Biochemist: The target is the flagellar protein FliJ from Anaerobiospirillum: MPEDRALHLVLDKRKRDEDAAFEDWVFCRNQVANFELQIKQVEEFRFNYIGEMENEGRSGLTGTKLLAYQAFIEKLDNIALKQRQELERLKMLTEQKRQFYLKRQVDRKVIEALLEKHRIRRQKEELKREQKLLDEYVVANYTRRRQVQDEINLEAEAL

The starting minibinder is: KKKDKKEKKKKNKKKMIKQLAQMLRNALSFLDDHDDHGDGDGDGKIISVMFFFFFLLLLFALPEFMPFLEDDRERRDRD

In silico complex, binder last:
Amino acid sequence: MPEDRALHLVLDKRKRDEDAAFEDWVFCRNQVANFELQIKQVEEFRFNYIGEMENEGRSGLTGTKLLAYQAFIEKLDNIALKQRQELERLKMLTEQKRQFYLKRQVDRKVIEALLEKHRIRRQKEELKREQKLLDEYVVANYTRRRQVQDEINLEAEAL
Amino acid sequence: KKKDKKEKKKKNKKKMIKQLAQMLRNALSFLDDHDDHGDGDGDGKIISVMFFFFFLLLLFALPEFMPFLEDDRERRDRD
């Protein structure tokens, strides 16, 4: 059927669009994970660096050296804070990609529902044809029986 | 005793330098994970800029780390 062929072509396109949207979402999700990992690495370094400052502090630190430790710790804190703000923006982008994917999924499902509707309609039409053929067989059999009986009756009247 | 403290301090210092170097390499590697899939003006470019800025923040923080490295030079100046 030409109508079904056209719908299958549209379905193939909708599947490709859905797959592309899914890949975009997964890519963004992976980048969120990578960005978060890198922020955690900064935080871990800060923790280890504070530990080193405390360890040297037990032996005595000059004021200059203490200020140098604190300056870098402050830089790491600022980096982590700024990048956690950027991470939230990346998470928002990832959610937009998820919503776009879900929209493409609905678009595909609509075409699949139309194809199922056509399949069900054909199934009903076939049942209708089968019923009609059965009815025609019953009528033909009744008509044949009447013709045979009429022939019997005519032969009986001739005598 | 004093010898053990010196070795432990050297070991810890080298460990921190390696950790910082790894953080810088990781920032650059996330940039390199991005290839052109025909995205055009896609969000891939925005994400690449975000990782590059992360790298720049780390790079520009390095001067504040340099005094930690200079501590070894003060020890090498022998009396």

Structural biologist: Nothing here is measured in a lab; the structures and the effect of each mutation are all computed predictions.

Biochemist: What does the first step, D72S in the binder's second helix, do?

Structural biologist: It ranks lower than the start, which remains the running best. Neither aspartate nor serine here touches the target consistently. Elsewhere, binder K13 gains a salt bridge to target E56, so the contacts don't explain the loss.

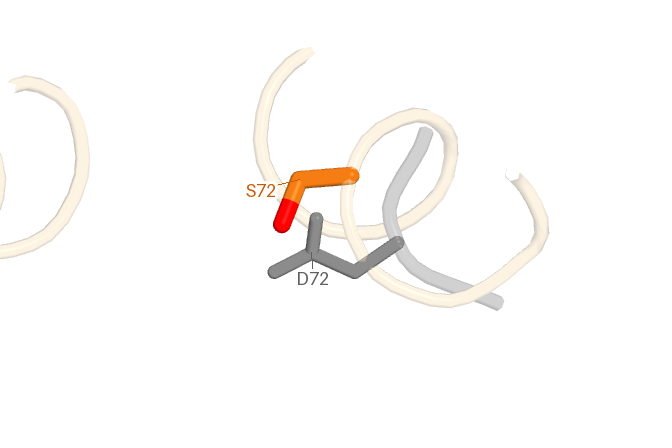
The D72S site, old side chain gray and new one orange, with no target residue (blue in close-ups) near enough to draw. Only one of the repeated predictions is pictured each time, with dashes for its possible hydrogen bonds; the discussion ignores those that don't recur across predictions.

Biochemist: And F51M, in the same helix?

Structural biologist: The modelled interface deteriorates, so F51 stays. Its ring lies against target N34 and F35, whereas methionine reaches only F35. Binder F53 picks up target K82, but binder F54 loses target F35 and I39, and binder L57 loses target Q83. The rigid ring may help seat its neighbours in a way a flexible chain cannot.

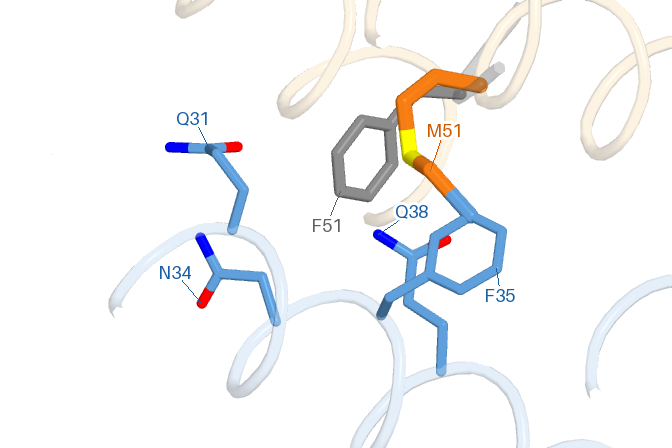
F51M beside target Q31, N34, F35 and Q38.

Biochemist: What about F30S, in the first helix?

Structural biologist: This design ranks higher and becomes the running best. Phenylalanine rests against target N34 and Q38, while serine hydrogen-bonds to both. Binder N26 also gains contact with target Q38, and binder L57 with target K82. The two target amides apparently suit a small polar partner better than a bulky ring.

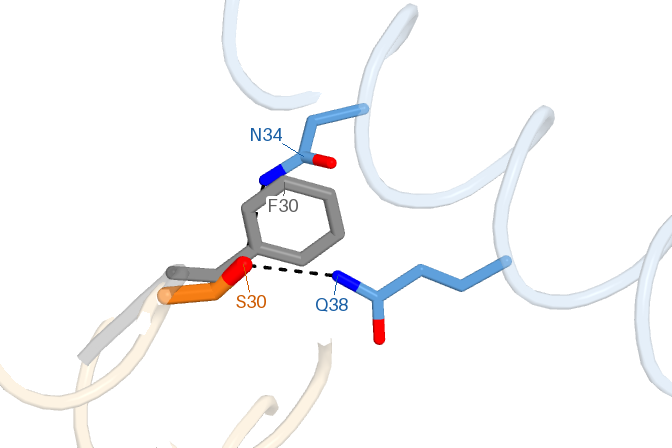
F30S with target N34 and Q38.

Biochemist: With S30 in place, how does F68L fare?

Structural biologist: It ranks far lower and is dropped. Binder F68, on the second helix, sits against target Y49, E52 and Y69; with leucine, the binder cannot be placed reliably. Leucine is still hydrophobic, so the two tyrosines probably call for a broad aromatic face.

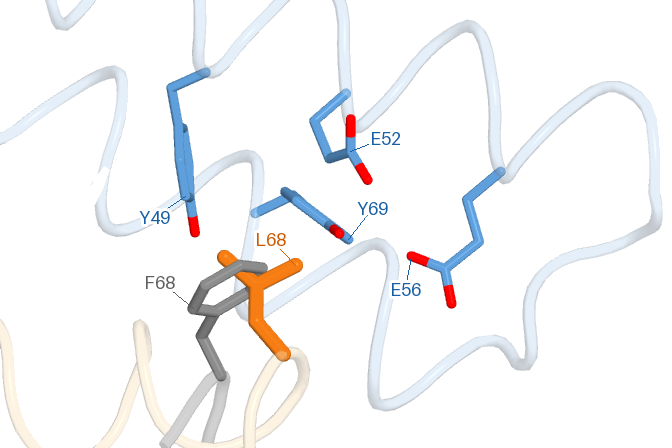
F68L among target Y49, E52, E56 and Y69.

Biochemist: What happens with N12R and Q19R together in the first helix?

Structural biologist: The modelled interface deteriorates sharply, and neither is kept. Beforehand, binder N12 hydrogen-bonds to target E52 and binder Q19 leans on target F45. With two long, positive side chains there, no dependable arrangement emerges. This step alone cannot say which is responsible.

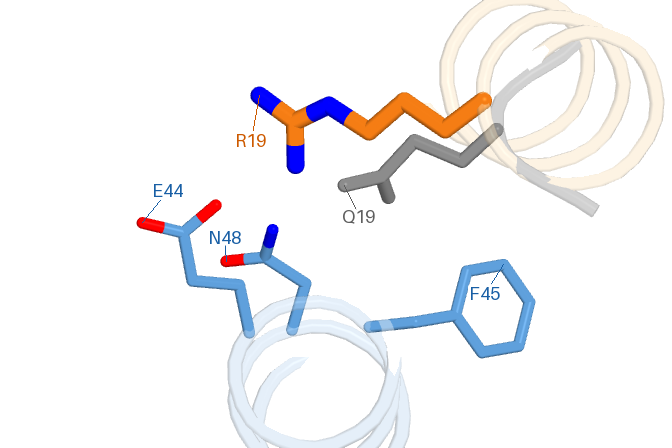
Q19R near target E44, F45 and N48.

Biochemist: And M16F, between those two positions?

Structural biologist: That ranks far below the running best, so methionine stays. It fits among target F45, N48 and Y49, and replacing it leaves the binder's placement uncertain. Aromatic neighbours don't guarantee room for another ring, and this site may need a side chain that can bend.

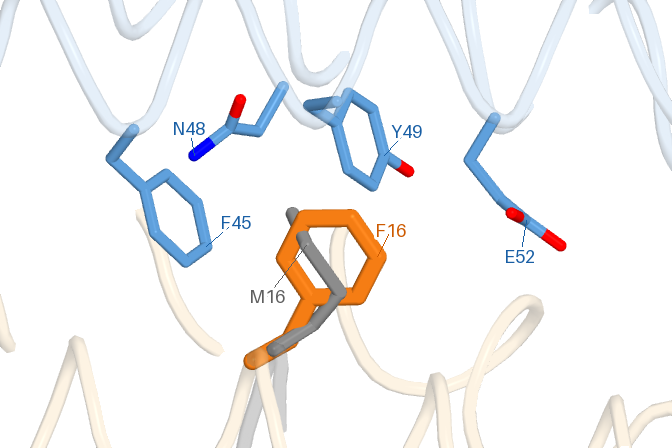
M16F with target F45, N48, Y49 and E52.

Biochemist: How about F54S with F68N, both in the second helix?

Structural biologist: The modelled interface deteriorates greatly, and the pair is discarded. Binder F54 spans target F35, Q38, I39, V42, I79 and Q83; serine only touches F35 and hydrogen-bonds to Q83. Binder N68 trades the ring's contacts for a hydrogen bond to target Y49 and contact with target A68. The new bonds seem a poor exchange for buried hydrophobic surface, though the cost of F54S isn't isolated.

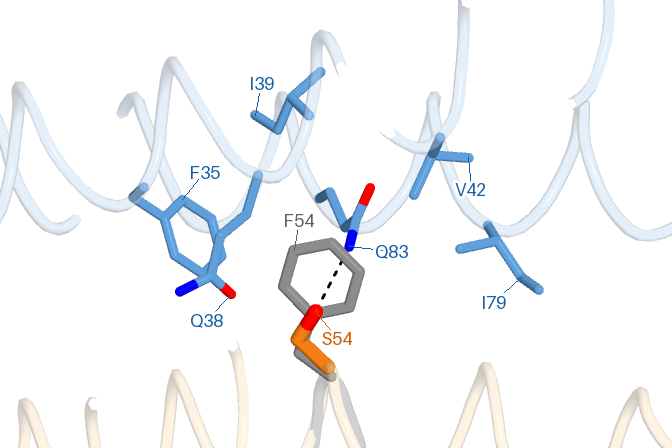
F54S amid target F35, Q38, I39, V42, I79 and Q83.

Biochemist: What do L31A and H34V do, late in the first helix?

Structural biologist: The modelled interface improves, and both join S30 in the running best. Binder position 31 makes no lasting contact either way. Neither does H34 going into this step, but valine settles against target F27 and Q31. Meanwhile, binder I47 loses target F27, and binder L57 loses target K82. A compact hydrophobic group on that target ring is a plausible gain, but the credit belongs to the pair.

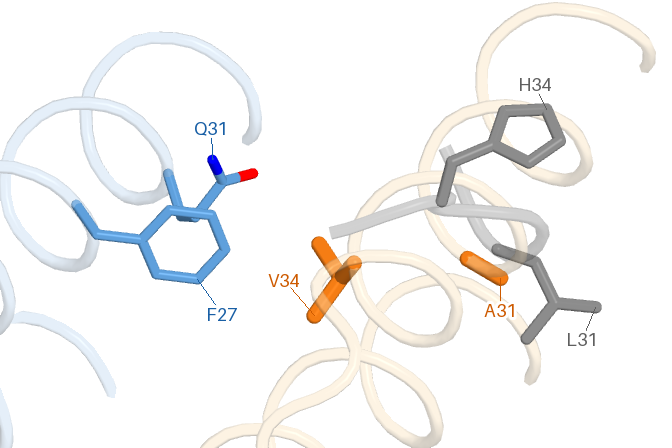
H34V and L31A with target F27 and Q31, the old binder laid onto the new pose.

Biochemist: Does G40D, in the binder's loop, change anything?

Structural biologist: It ranks about level, so the running best stands. Neither residue holds on to the target, which may be why the added charge is tolerated.

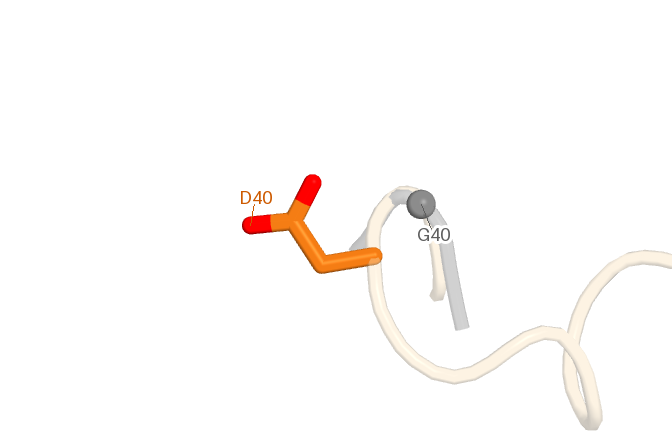
The G40D site, with no target residue close enough to draw.

Biochemist: What about M16H with A61D, one in each helix?

Structural biologist: Together they rank much lower and are left behind. Binder M16 nestles among target F45, N48, Y49 and E52, and binder A61 touches target K75. The mutant has no trustworthy docked position. Aspartate might seem a match for that lysine, but both mutations put polar groups where nonpolar ones make contact, and either could be costly.

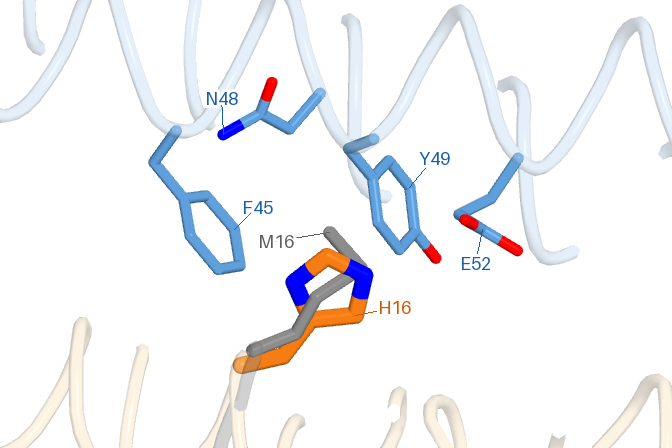
M16H beside target F45, N48, Y49 and E52.

Biochemist: And D39I in the loop, with D43A early in the second helix?

Structural biologist: The ranking hardly moves, and neither is carried forward. Isoleucine reaches target D24 and F27, where binder D39 has no regular partner. Alanine keeps binder D43's contact with target L93 but loses target K97, salt bridge included. Gain and loss may cancel, or both may be small.

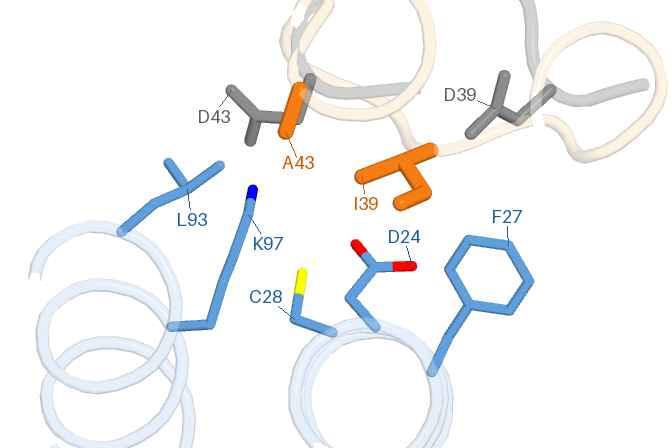
D43A and D39I with target D24, F27, C28, L93 and K97.

Biochemist: How does E64Q, in the second helix, compare?

Structural biologist: The modelled interface holds steady, and E64 stays. Both side chains lie along target A71, F72 and K75, suggesting that their shared shape matters more than charge, even beside a lysine.

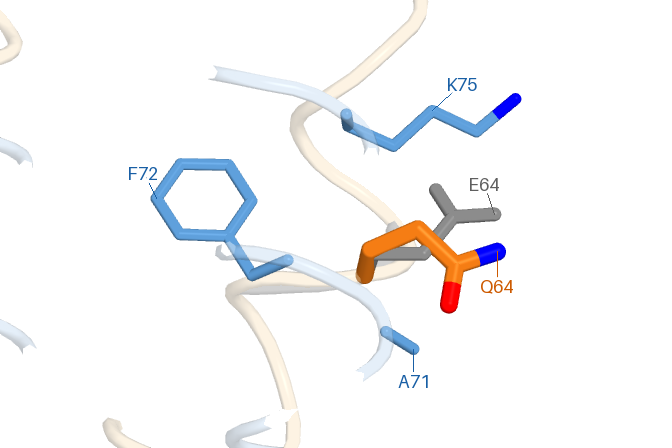
E64Q against target A71, F72 and K75.

Biochemist: What comes of combining F51L and F68L?

Structural biologist: A much lower rank, so both rings stay. In the running best, binder F51 meets target N34, F35 and Q38, and binder F68 meets target Y49 and Y69. With leucines, the complex cannot be modelled with confidence. F68L alone is very damaging in the earlier step, so it could account for this without any harm from F51L.

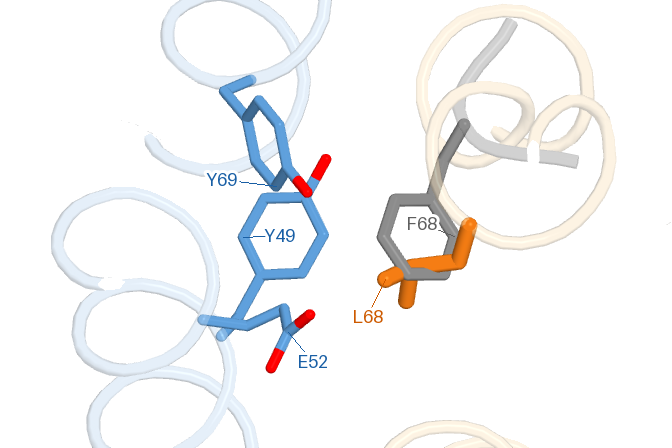
F68L with target Y49, E52 and Y69.

Biochemist: And D4E with M16L, in the first helix?

Structural biologist: They rank about even with the running best and aren't adopted. Binder position 4 has no persistent partner before or after. Leucine preserves methionine's contacts with target F45, N48, Y49 and E52, and binder Q19 gains a hydrogen bond to target N48. Set against M16F, this suggests the site prefers an aliphatic chain to a ring.

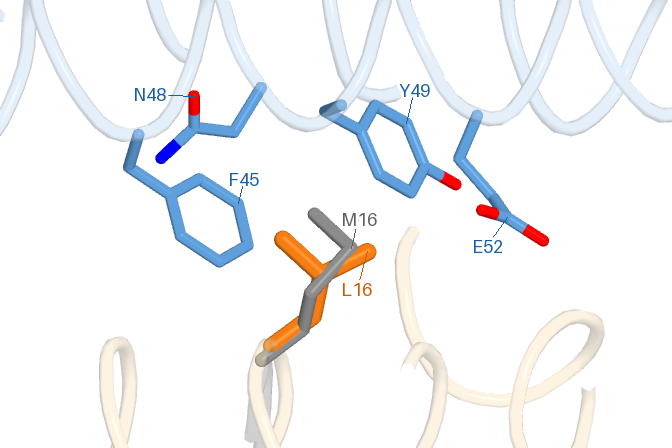
M16L among target F45, N48, Y49 and E52.

Biochemist: What does N12R do by itself?

Structural biologist: The rank is essentially unchanged, so N12 remains. Asparagine now only grazes target E52, while arginine forms a salt bridge with it, perhaps too exposed to water to add much. That points to Q19R, or the combination, in the earlier double mutation, although the running best has changed since.

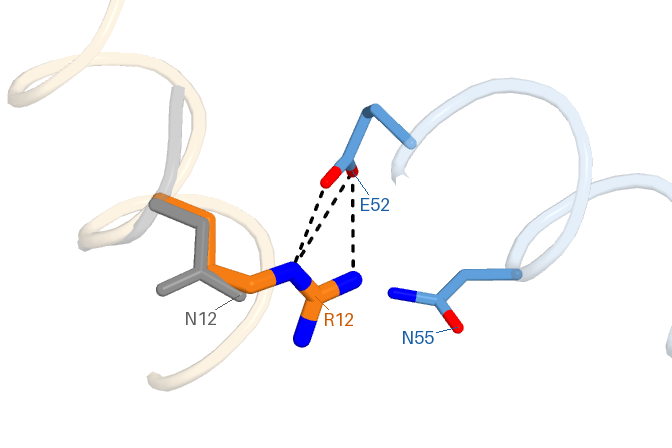
N12R near target E52 and N55.

Biochemist: And M16L paired with G40D?

Structural biologist: The modelled interface neither improves nor deteriorates appreciably, and the running best stands. Leucine again keeps methionine's target partners, and the loop aspartate finds none. Binder D71 gains a salt bridge to target K65 but also nears the like-charged target E56, which may offset it.

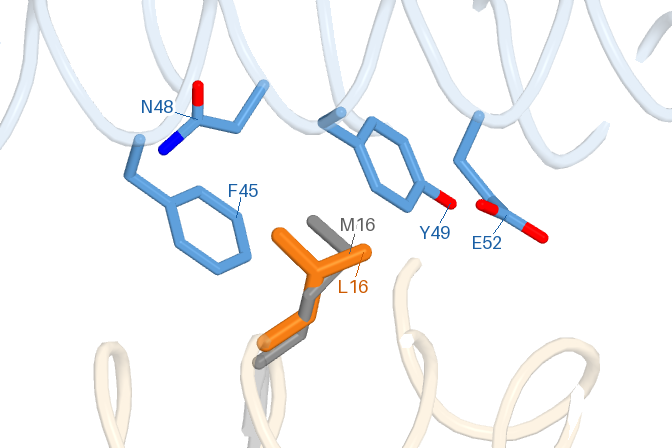
M16L with target F45, N48, Y49 and E52.

Biochemist: Which design is best overall?

Structural biologist: The one carrying F30S, L31A and H34V, which ranks far higher than the start and has a confidently predicted interface: KKKDKKEKKKKNKKKMIKQLAQMLRNALSSADDVDDHGDGDGDGKIISVMFFFFFLLLLFALPEFMPFLEDDRERRDRD

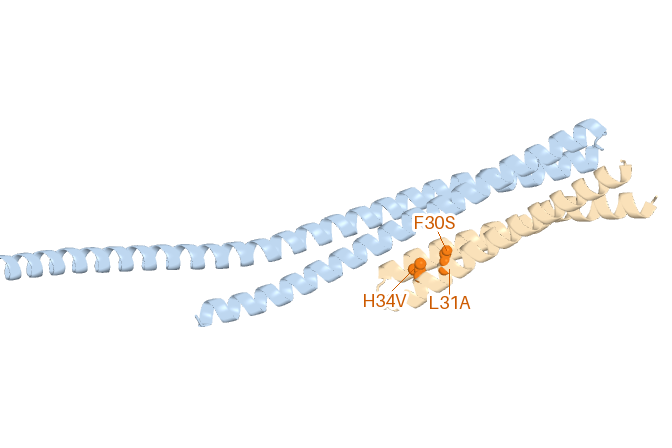
The whole final complex, target pale blue and binder pale orange, with the side chains changed by F30S, L31A and H34V as orange spheres.

Biochemist: So what does this target want from a binder?

Structural biologist: The predictions favor two helices presenting a largely hydrophobic face. The clearest preferences are an aromatic ring at binder position 68 against target Y49 and Y69, phenylalanine at binder 51 beside target F35, and methionine or leucine at binder 16 against target F45 and Y49. Binder F54 makes broad contact too, though it is changed only as part of a pair. Binder L20, M23, I47, M50 and F65 fill out that face but are never varied.

Toward the loop, the predictions favor a small hydrogen-bonding side chain at binder 30 for target N34 and Q38, and binder V34, accompanied by A31, against target F27. They disfavor phenylalanine at binder 16 or 30, losing the ring at 51 or 68, and the paired polar replacements at 54 and 68 or at 16 and 61. Arginine at binder 19 is suspect, while charge changes at binder 12, 40 and 64 bring no predicted advantage.